# Substitutions in an antibody Fv against a bacterial pyridoxamine 5'-phosphate oxidase N-terminal domain-containing protein

Starting Fv: VH: EVQLVESGGGLVQPGGSLRLSCAASGFTLGNFFMTWVRQAPGKGLEWVSYIGREGRVIYYADSVKGRFTISRDNSKNTLYLQMNSLRAEDTAVYYCARAQFKEDLNGMDVWGQGTLVTVSS VL: DIQMTQSPSSLSASVGDRVTITCQASQDIGKYLNWYQQKPGKAPKLLIYDASVLHTGVPSRFSGSGSGTDFTFTISSLQPEDIATYYCQQNLVAPLTFGQGTKVEIK

Target: MQALNQEVIEAWENREGAIVLTTISPEGIPNAIYAGCVYLHENKQIVVADNYFNKTKQNIENGSKGSILFLTKERKSYQLKGTFSYHHQGPLYEEMKRINPPQHPGHAAVALHIEEVYKGAERLN

The Fv sits against the target's N-terminal helix. Heavy-chain Phe33 and Phe101 lie along it, while heavy-chain Arg53 and Lys102 form salt bridges with target Glu10. Heavy-chain Tyr50 hydrogen-bonds to target Gln6 and Asn43, and light-chain CDR-L3 meets the start of the helix.

Numbering is sequential along each chain. All structures and effects come from computational prediction, not measurement.

## Heavy-chain Phe101 to His

This CDR-H3 substitution is predicted to weaken binding. Phe rests against target Gln6 and Glu10, whereas His only grazes Glu10. New polar contacts elsewhere, including heavy-chain Arg53 to target Asn14, apparently cannot compensate for the smaller, more polar ring. Phe stays.

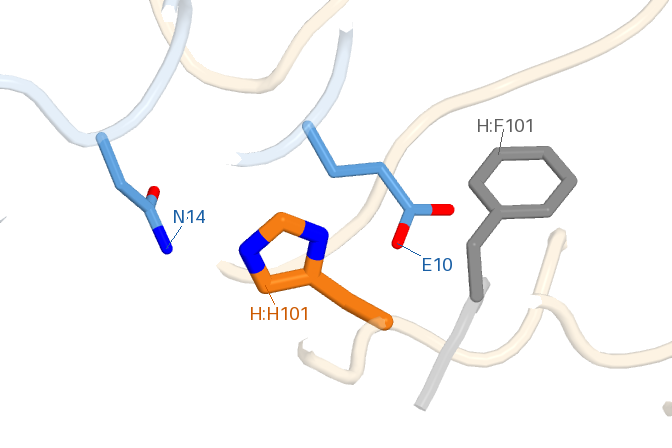
Heavy-chain Phe101 to His, overlaid near target Glu10 and Asn14, with the old side chain gray, the new one orange and target residues blue. Only one of the repeated predictions is pictured each time, with dashes for its possible hydrogen bonds; the discussion ignores those that don't recur across predictions.

## Heavy-chain Phe33 to Trp; light-chain Val53 to Thr and Leu92 to Asn

The modelled interaction gets stronger, making this the best design so far. In CDR-H1, Trp still covers target Ile9 and Glu13 and adds a hydrogen bond to Glu10, which Phe cannot offer. In CDR-L3, Asn92 hydrogen-bonds to target Asn5 and keeps the backbone bond to Gln6. Position 53, in CDR-L2, makes no lasting contact either way. The added hydrogen bonds may explain the gain, but no substitution is isolated.

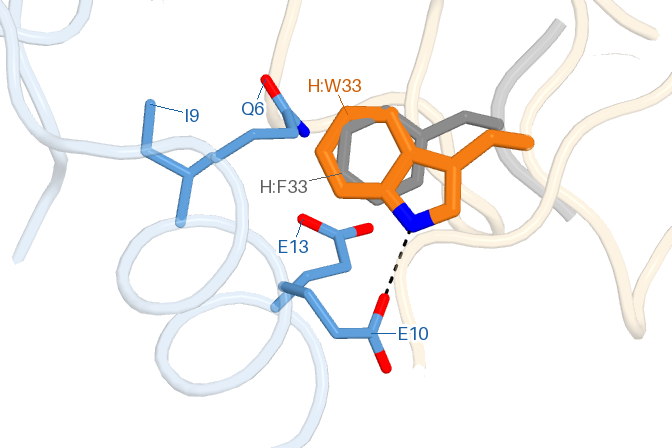
Heavy-chain Phe33 to Trp, with target Gln6, Ile9, Glu10 and Glu13.

## Heavy-chain Val57 to Ile and Phe101 to Gly; light-chain Tyr32 to Phe

This variant comes out far behind in the prediction and is dropped. It has no reliable pose, so only the old contacts offer clues. Gly removes the ring against target Gln6 and Glu10, and Phe in CDR-L1 lacks the hydroxyl for Tyr32's bond to target Glu7. Ile enlarges a CDR-H2 side chain beside target Glu13 and Leu40.

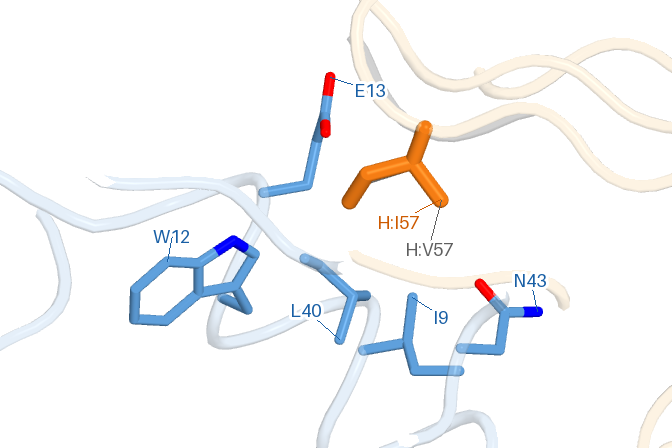
Heavy-chain Val57 to Ile on the earlier pose, near target Ile9, Glu13 and Leu40.

## Heavy-chain Gly52 to Tyr; light-chain Tyr32 to His and Leu96 to Tyr

Binding is predicted to be much worse, and all three are discarded. The model cannot place this Fv with confidence. Gly52 (CDR-H2) and Leu96 (CDR-L3) only brush target Glu13 and Gln6, respectively, but may lack room for rings. The shorter His may also miss target Glu7.

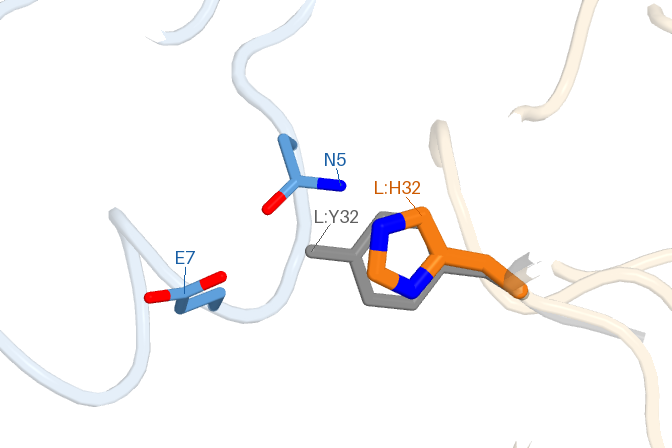
Light-chain Tyr32 to His on the earlier pose, with target Asn5 and Glu7.

## Heavy-chain Tyr59 to Pro

The modelled interaction gets much weaker with this CDR-H2 substitution, so Tyr remains. Its ring lies against the target's Glu42–Asn43 loop, which Pro scarcely reaches. Heavy-chain Lys65 also loses its salt bridge to target Glu42, and heavy-chain Val57 leaves target Leu40. Pro may distort the local backbone as well.

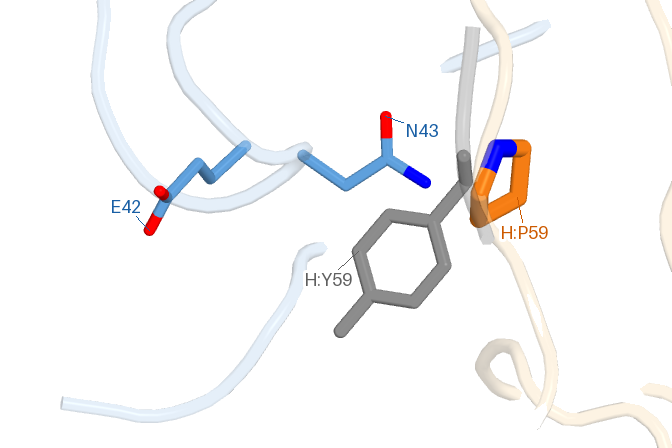
Heavy-chain Tyr59 to Pro, with target Glu42 and Asn43.

## Heavy-chain Val57 to Ile; light-chain Val93 to Ile

This pair comes out ahead in the prediction and becomes the best design so far. Ile57 keeps target Glu13 and Leu40 and also reaches Ile9, plausibly filling a hydrophobic patch better. In CDR-L3, position 93 shifts from target Ala3 to Asn5, while light-chain Asn92 loses its bond to Asn5. Either Ile could be responsible, but Ile57 is evidently tolerated here.

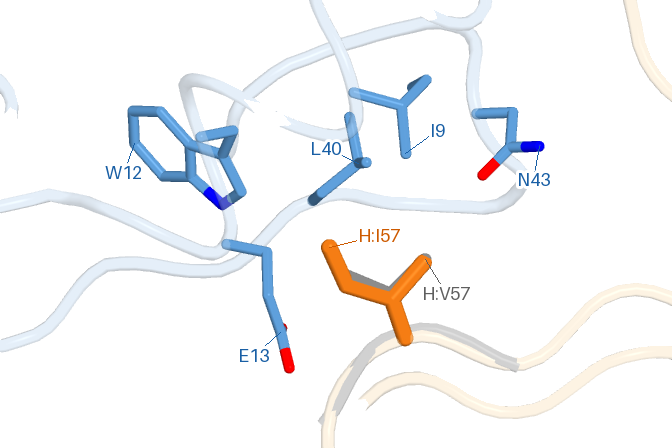
Heavy-chain Val57 to Ile, with target Ile9, Trp12, Glu13, Leu40 and Asn43.

## Light-chain Leu96 to Phe

Phe is predicted to weaken binding sharply and is not kept. Leu skims target Gln6, and Phe has no consistent target contact. That small loss hardly explains the result; the ring may disturb the nearby junction of the heavy and light chains.

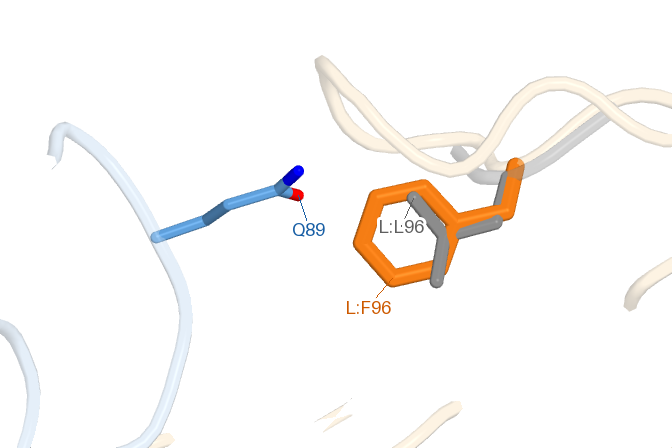
Light-chain Leu96 to Phe, the old binder overlaid on the new pose, with target Gln89.

## Heavy-chain Ala99 to Phe

This CDR-H3 variant is predicted to bind better and takes over as the best design so far. Ala makes no stable target contact, while Phe reaches Gln6, probably filling an empty space. Heavy-chain Trp33 and Arg53 gain a hydrogen bond and a salt bridge, respectively, to target Glu13. Meanwhile, heavy-chain Phe101 leaves target Glu10, and light-chain Tyr32 loses its bond to target Glu7.

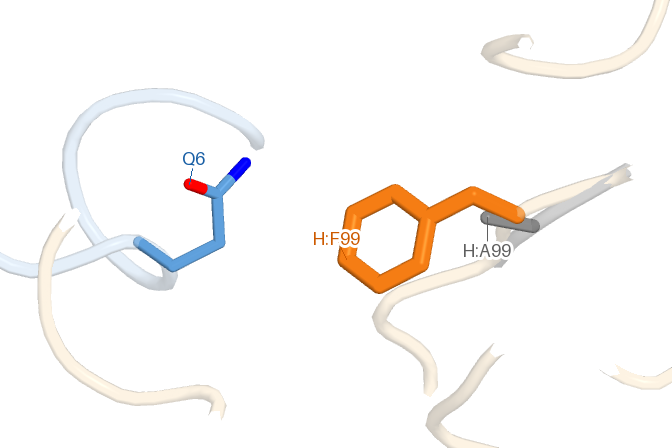
Heavy-chain Ala99 to Phe, beside target Gln6.

## Heavy-chain Phe99 to Tyr

The prediction is essentially unchanged, so Phe stays. Tyr touches target Gln6 more lightly, and its hydroxyl seems to add nothing useful.

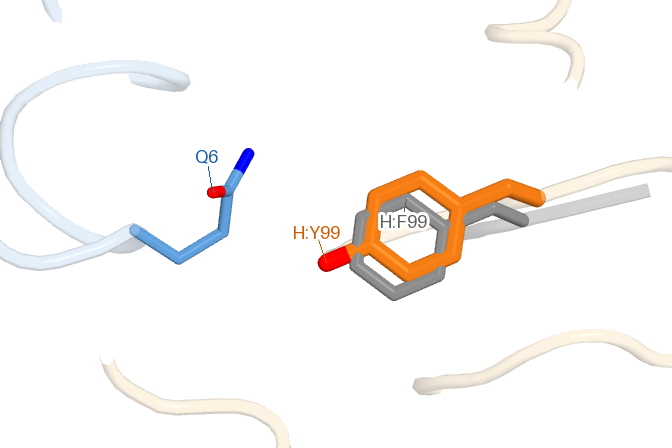
Heavy-chain Phe99 to Tyr, beside target Gln6.

## Heavy-chain Tyr59 to Val

With Val, the modelled interaction gets weaker, and Tyr is retained. Val loses target Glu42 and only grazes Asn43, while light-chain Ile93 loses a contact it now has with target Ala3. Like Pro, Val looks too short for this loop.

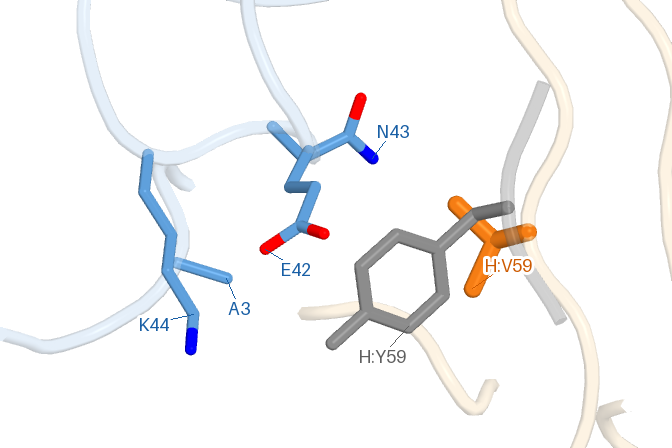
Heavy-chain Tyr59 to Val, with target Ala3, Glu42, Asn43 and Lys44.

## Heavy-chain Tyr59 to Ile and Phe101 to Tyr; light-chain Ile93 to Glu

Together these are predicted to weaken binding greatly, and none carries forward. The pose is uncertain. Glu puts a charge where Ile nestles against target Gln2, Ala3 and Asn5. Ile59 may cover the target's Glu42 loop poorly, and Tyr101 adds a hydroxyl to the ring now against target Gln6 and Glu7.

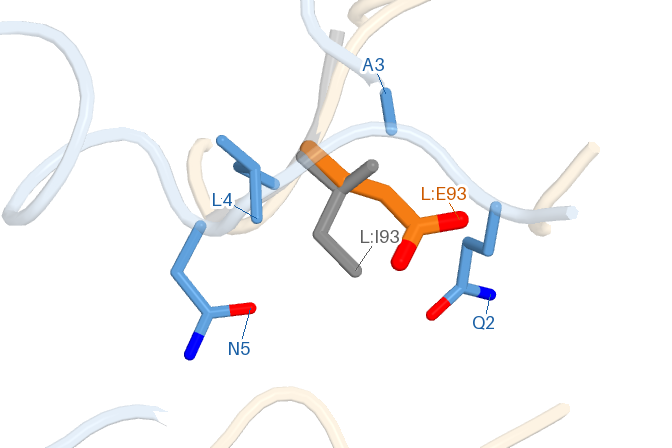
Light-chain Ile93 to Glu on the earlier pose, with target Gln2 through Asn5.

## Heavy-chain Glu54 to Thr and Tyr59 to Leu

This CDR-H2 pair comes out level in the prediction, leaving the best design so far unchanged. Leu keeps target Glu42 and Asn43, suggesting that reach matters more than aromaticity. Thr54 gains a backbone hydrogen bond to target Glu13, which Glu54 only brushed, but heavy-chain Trp33 loses its hydrogen bond and Arg53 its salt bridge there. These effects may cancel.

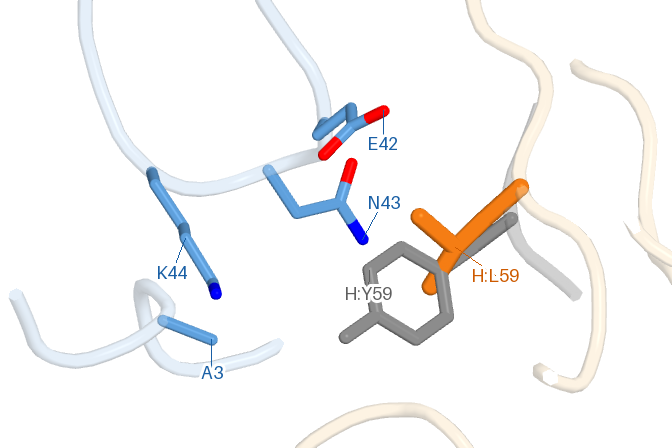
Heavy-chain Tyr59 to Leu, with target Ala3, Glu42, Asn43 and Lys44.

## Heavy-chain Phe101 to Met; light-chain Leu96 to Gly

The variant falls far behind in the prediction and is set aside. No dependable pose emerges. Flexible Met replaces the flat ring against target Gln6 and Glu7, and Gly may leave a cavity near Gln6. Either could be costly.

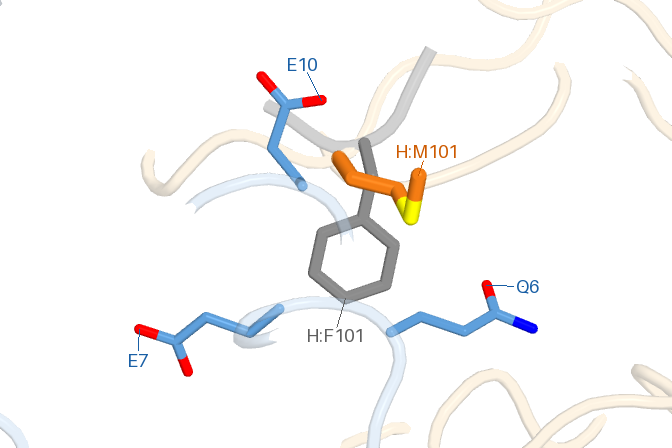
Heavy-chain Phe101 to Met, with target Gln6, Glu7 and Glu10.

## Heavy-chain Tyr50 to Phe and Phe101 to Ile; light-chain Asn91 to Asp

Predicted binding is much worse, so the trio is dropped. Without a trustworthy pose, the cause is open. Phe50, in CDR-H2, lacks the hydroxyl for bonding to target Gln6 and Asn43, and Ile101 gives up the ring. Asp91, in CDR-L3, adds negative charge near target Gln6 on an already acidic helix.

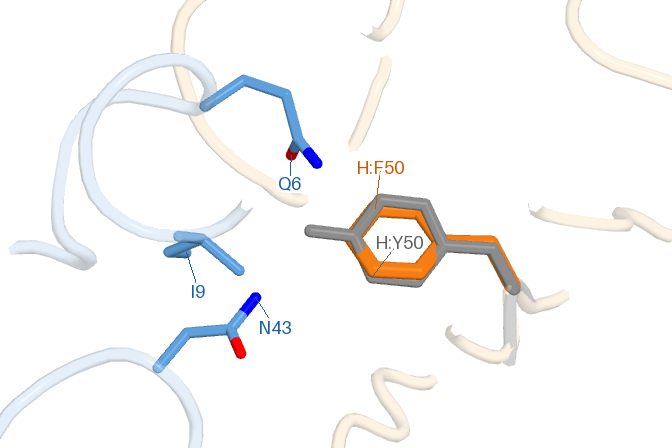
Heavy-chain Tyr50 to Phe on the earlier pose, with target Gln6, Ile9 and Asn43.

## Heavy-chain Arg53 to Asn; light-chain Leu96 to Gly

The modelled interaction weakens greatly, and neither substitution is kept. The Fv's placement is again unreliable. Short, neutral Asn cannot reproduce this CDR-H2 arginine's salt bridges to target Glu10 and Glu13. However, Gly96 also appeared in another variant that fell far behind, so it could account for the loss.

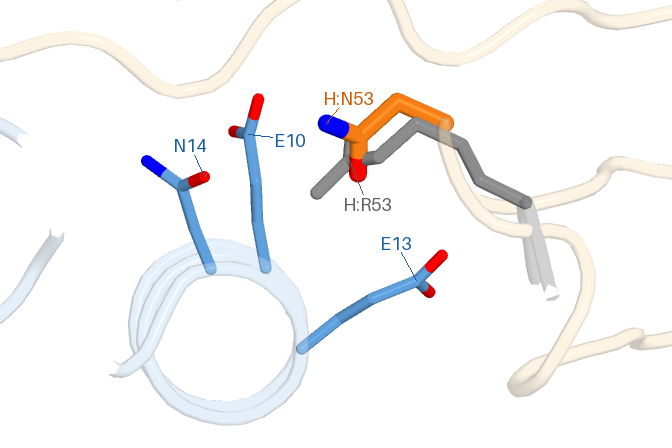
Heavy-chain Arg53 to Asn, with target Glu10, Glu13 and Asn14.

## Heavy-chain Trp33 to His and Phe101 to Lys; light-chain Ile93 to Met

This combination is predicted to bind far worse and is discarded. The model finds no convincing pose. His offers less surface than Trp for target Ile9 and Glu13, and Met may fit the target's N-terminus more loosely. Lys could suit target Glu7 in charge, but it sacrifices the ring.

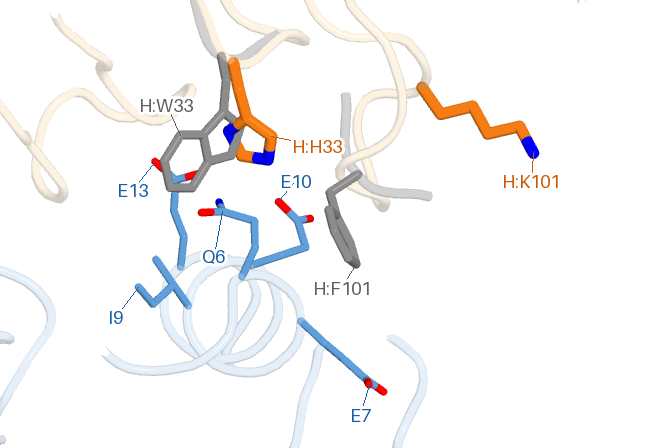
Heavy-chain Trp33 to His and Phe101 to Lys on the earlier pose, with target Gln6, Glu7, Ile9, Glu10 and Glu13.

## The best design and what the target favors

The best design overall is the variant that introduced heavy-chain Phe99. It also carries heavy-chain Trp33 and Ile57 and light-chain Thr53, Asn92 and Ile93. It has a confidently modelled interface and is predicted to bind far better than the starting Fv.

Final Fv: VH: EVQLVESGGGLVQPGGSLRLSCAASGFTLGNFWMTWVRQAPGKGLEWVSYIGREGRIIYYADSVKGRFTISRDNSKNTLYLQMNSLRAEDTAVYYCARFQFKEDLNGMDVWGQGTLVTVSS VL: DIQMTQSPSSLSASVGDRVTITCQASQDIGKYLNWYQQKPGKAPKLLIYDASTLHTGVPSRFSGSGSGTDFTFTISSLQPEDIATYYCQQNNIAPLTFGQGTKVEIK

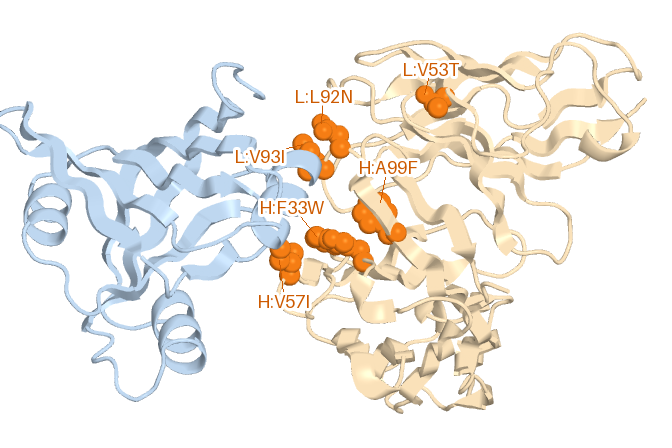
The final complex, with the target pale blue, the binder pale orange and side chains that differ from the start as orange spheres.

The predictions favor aromatic rings around target Gln6: Phe or Tyr at heavy-chain 99, Phe at 101, and the hydrogen-bonding Tyr50. Target Glu10 and Glu13 are best served by donors and positive charges, supplied by heavy-chain Trp33, Arg53 and Lys102. Ile fits at heavy-chain 57, against target Ile9 and Leu40, and at light-chain 93, along the target's N-terminus, where light-chain 92 adds a backbone bond to Gln6. Heavy-chain 59 needs enough reach for target Glu42 and Asn43, as with Tyr or apparently Leu. Several of these preferences rest on combined substitutions and remain tentative.

The predictions argue against Pro or Val at heavy-chain 59, and against replacing heavy-chain Phe101 or light-chain Leu96. Every variant altering either of those two falls behind, although only His101 and Phe96 are tested alone.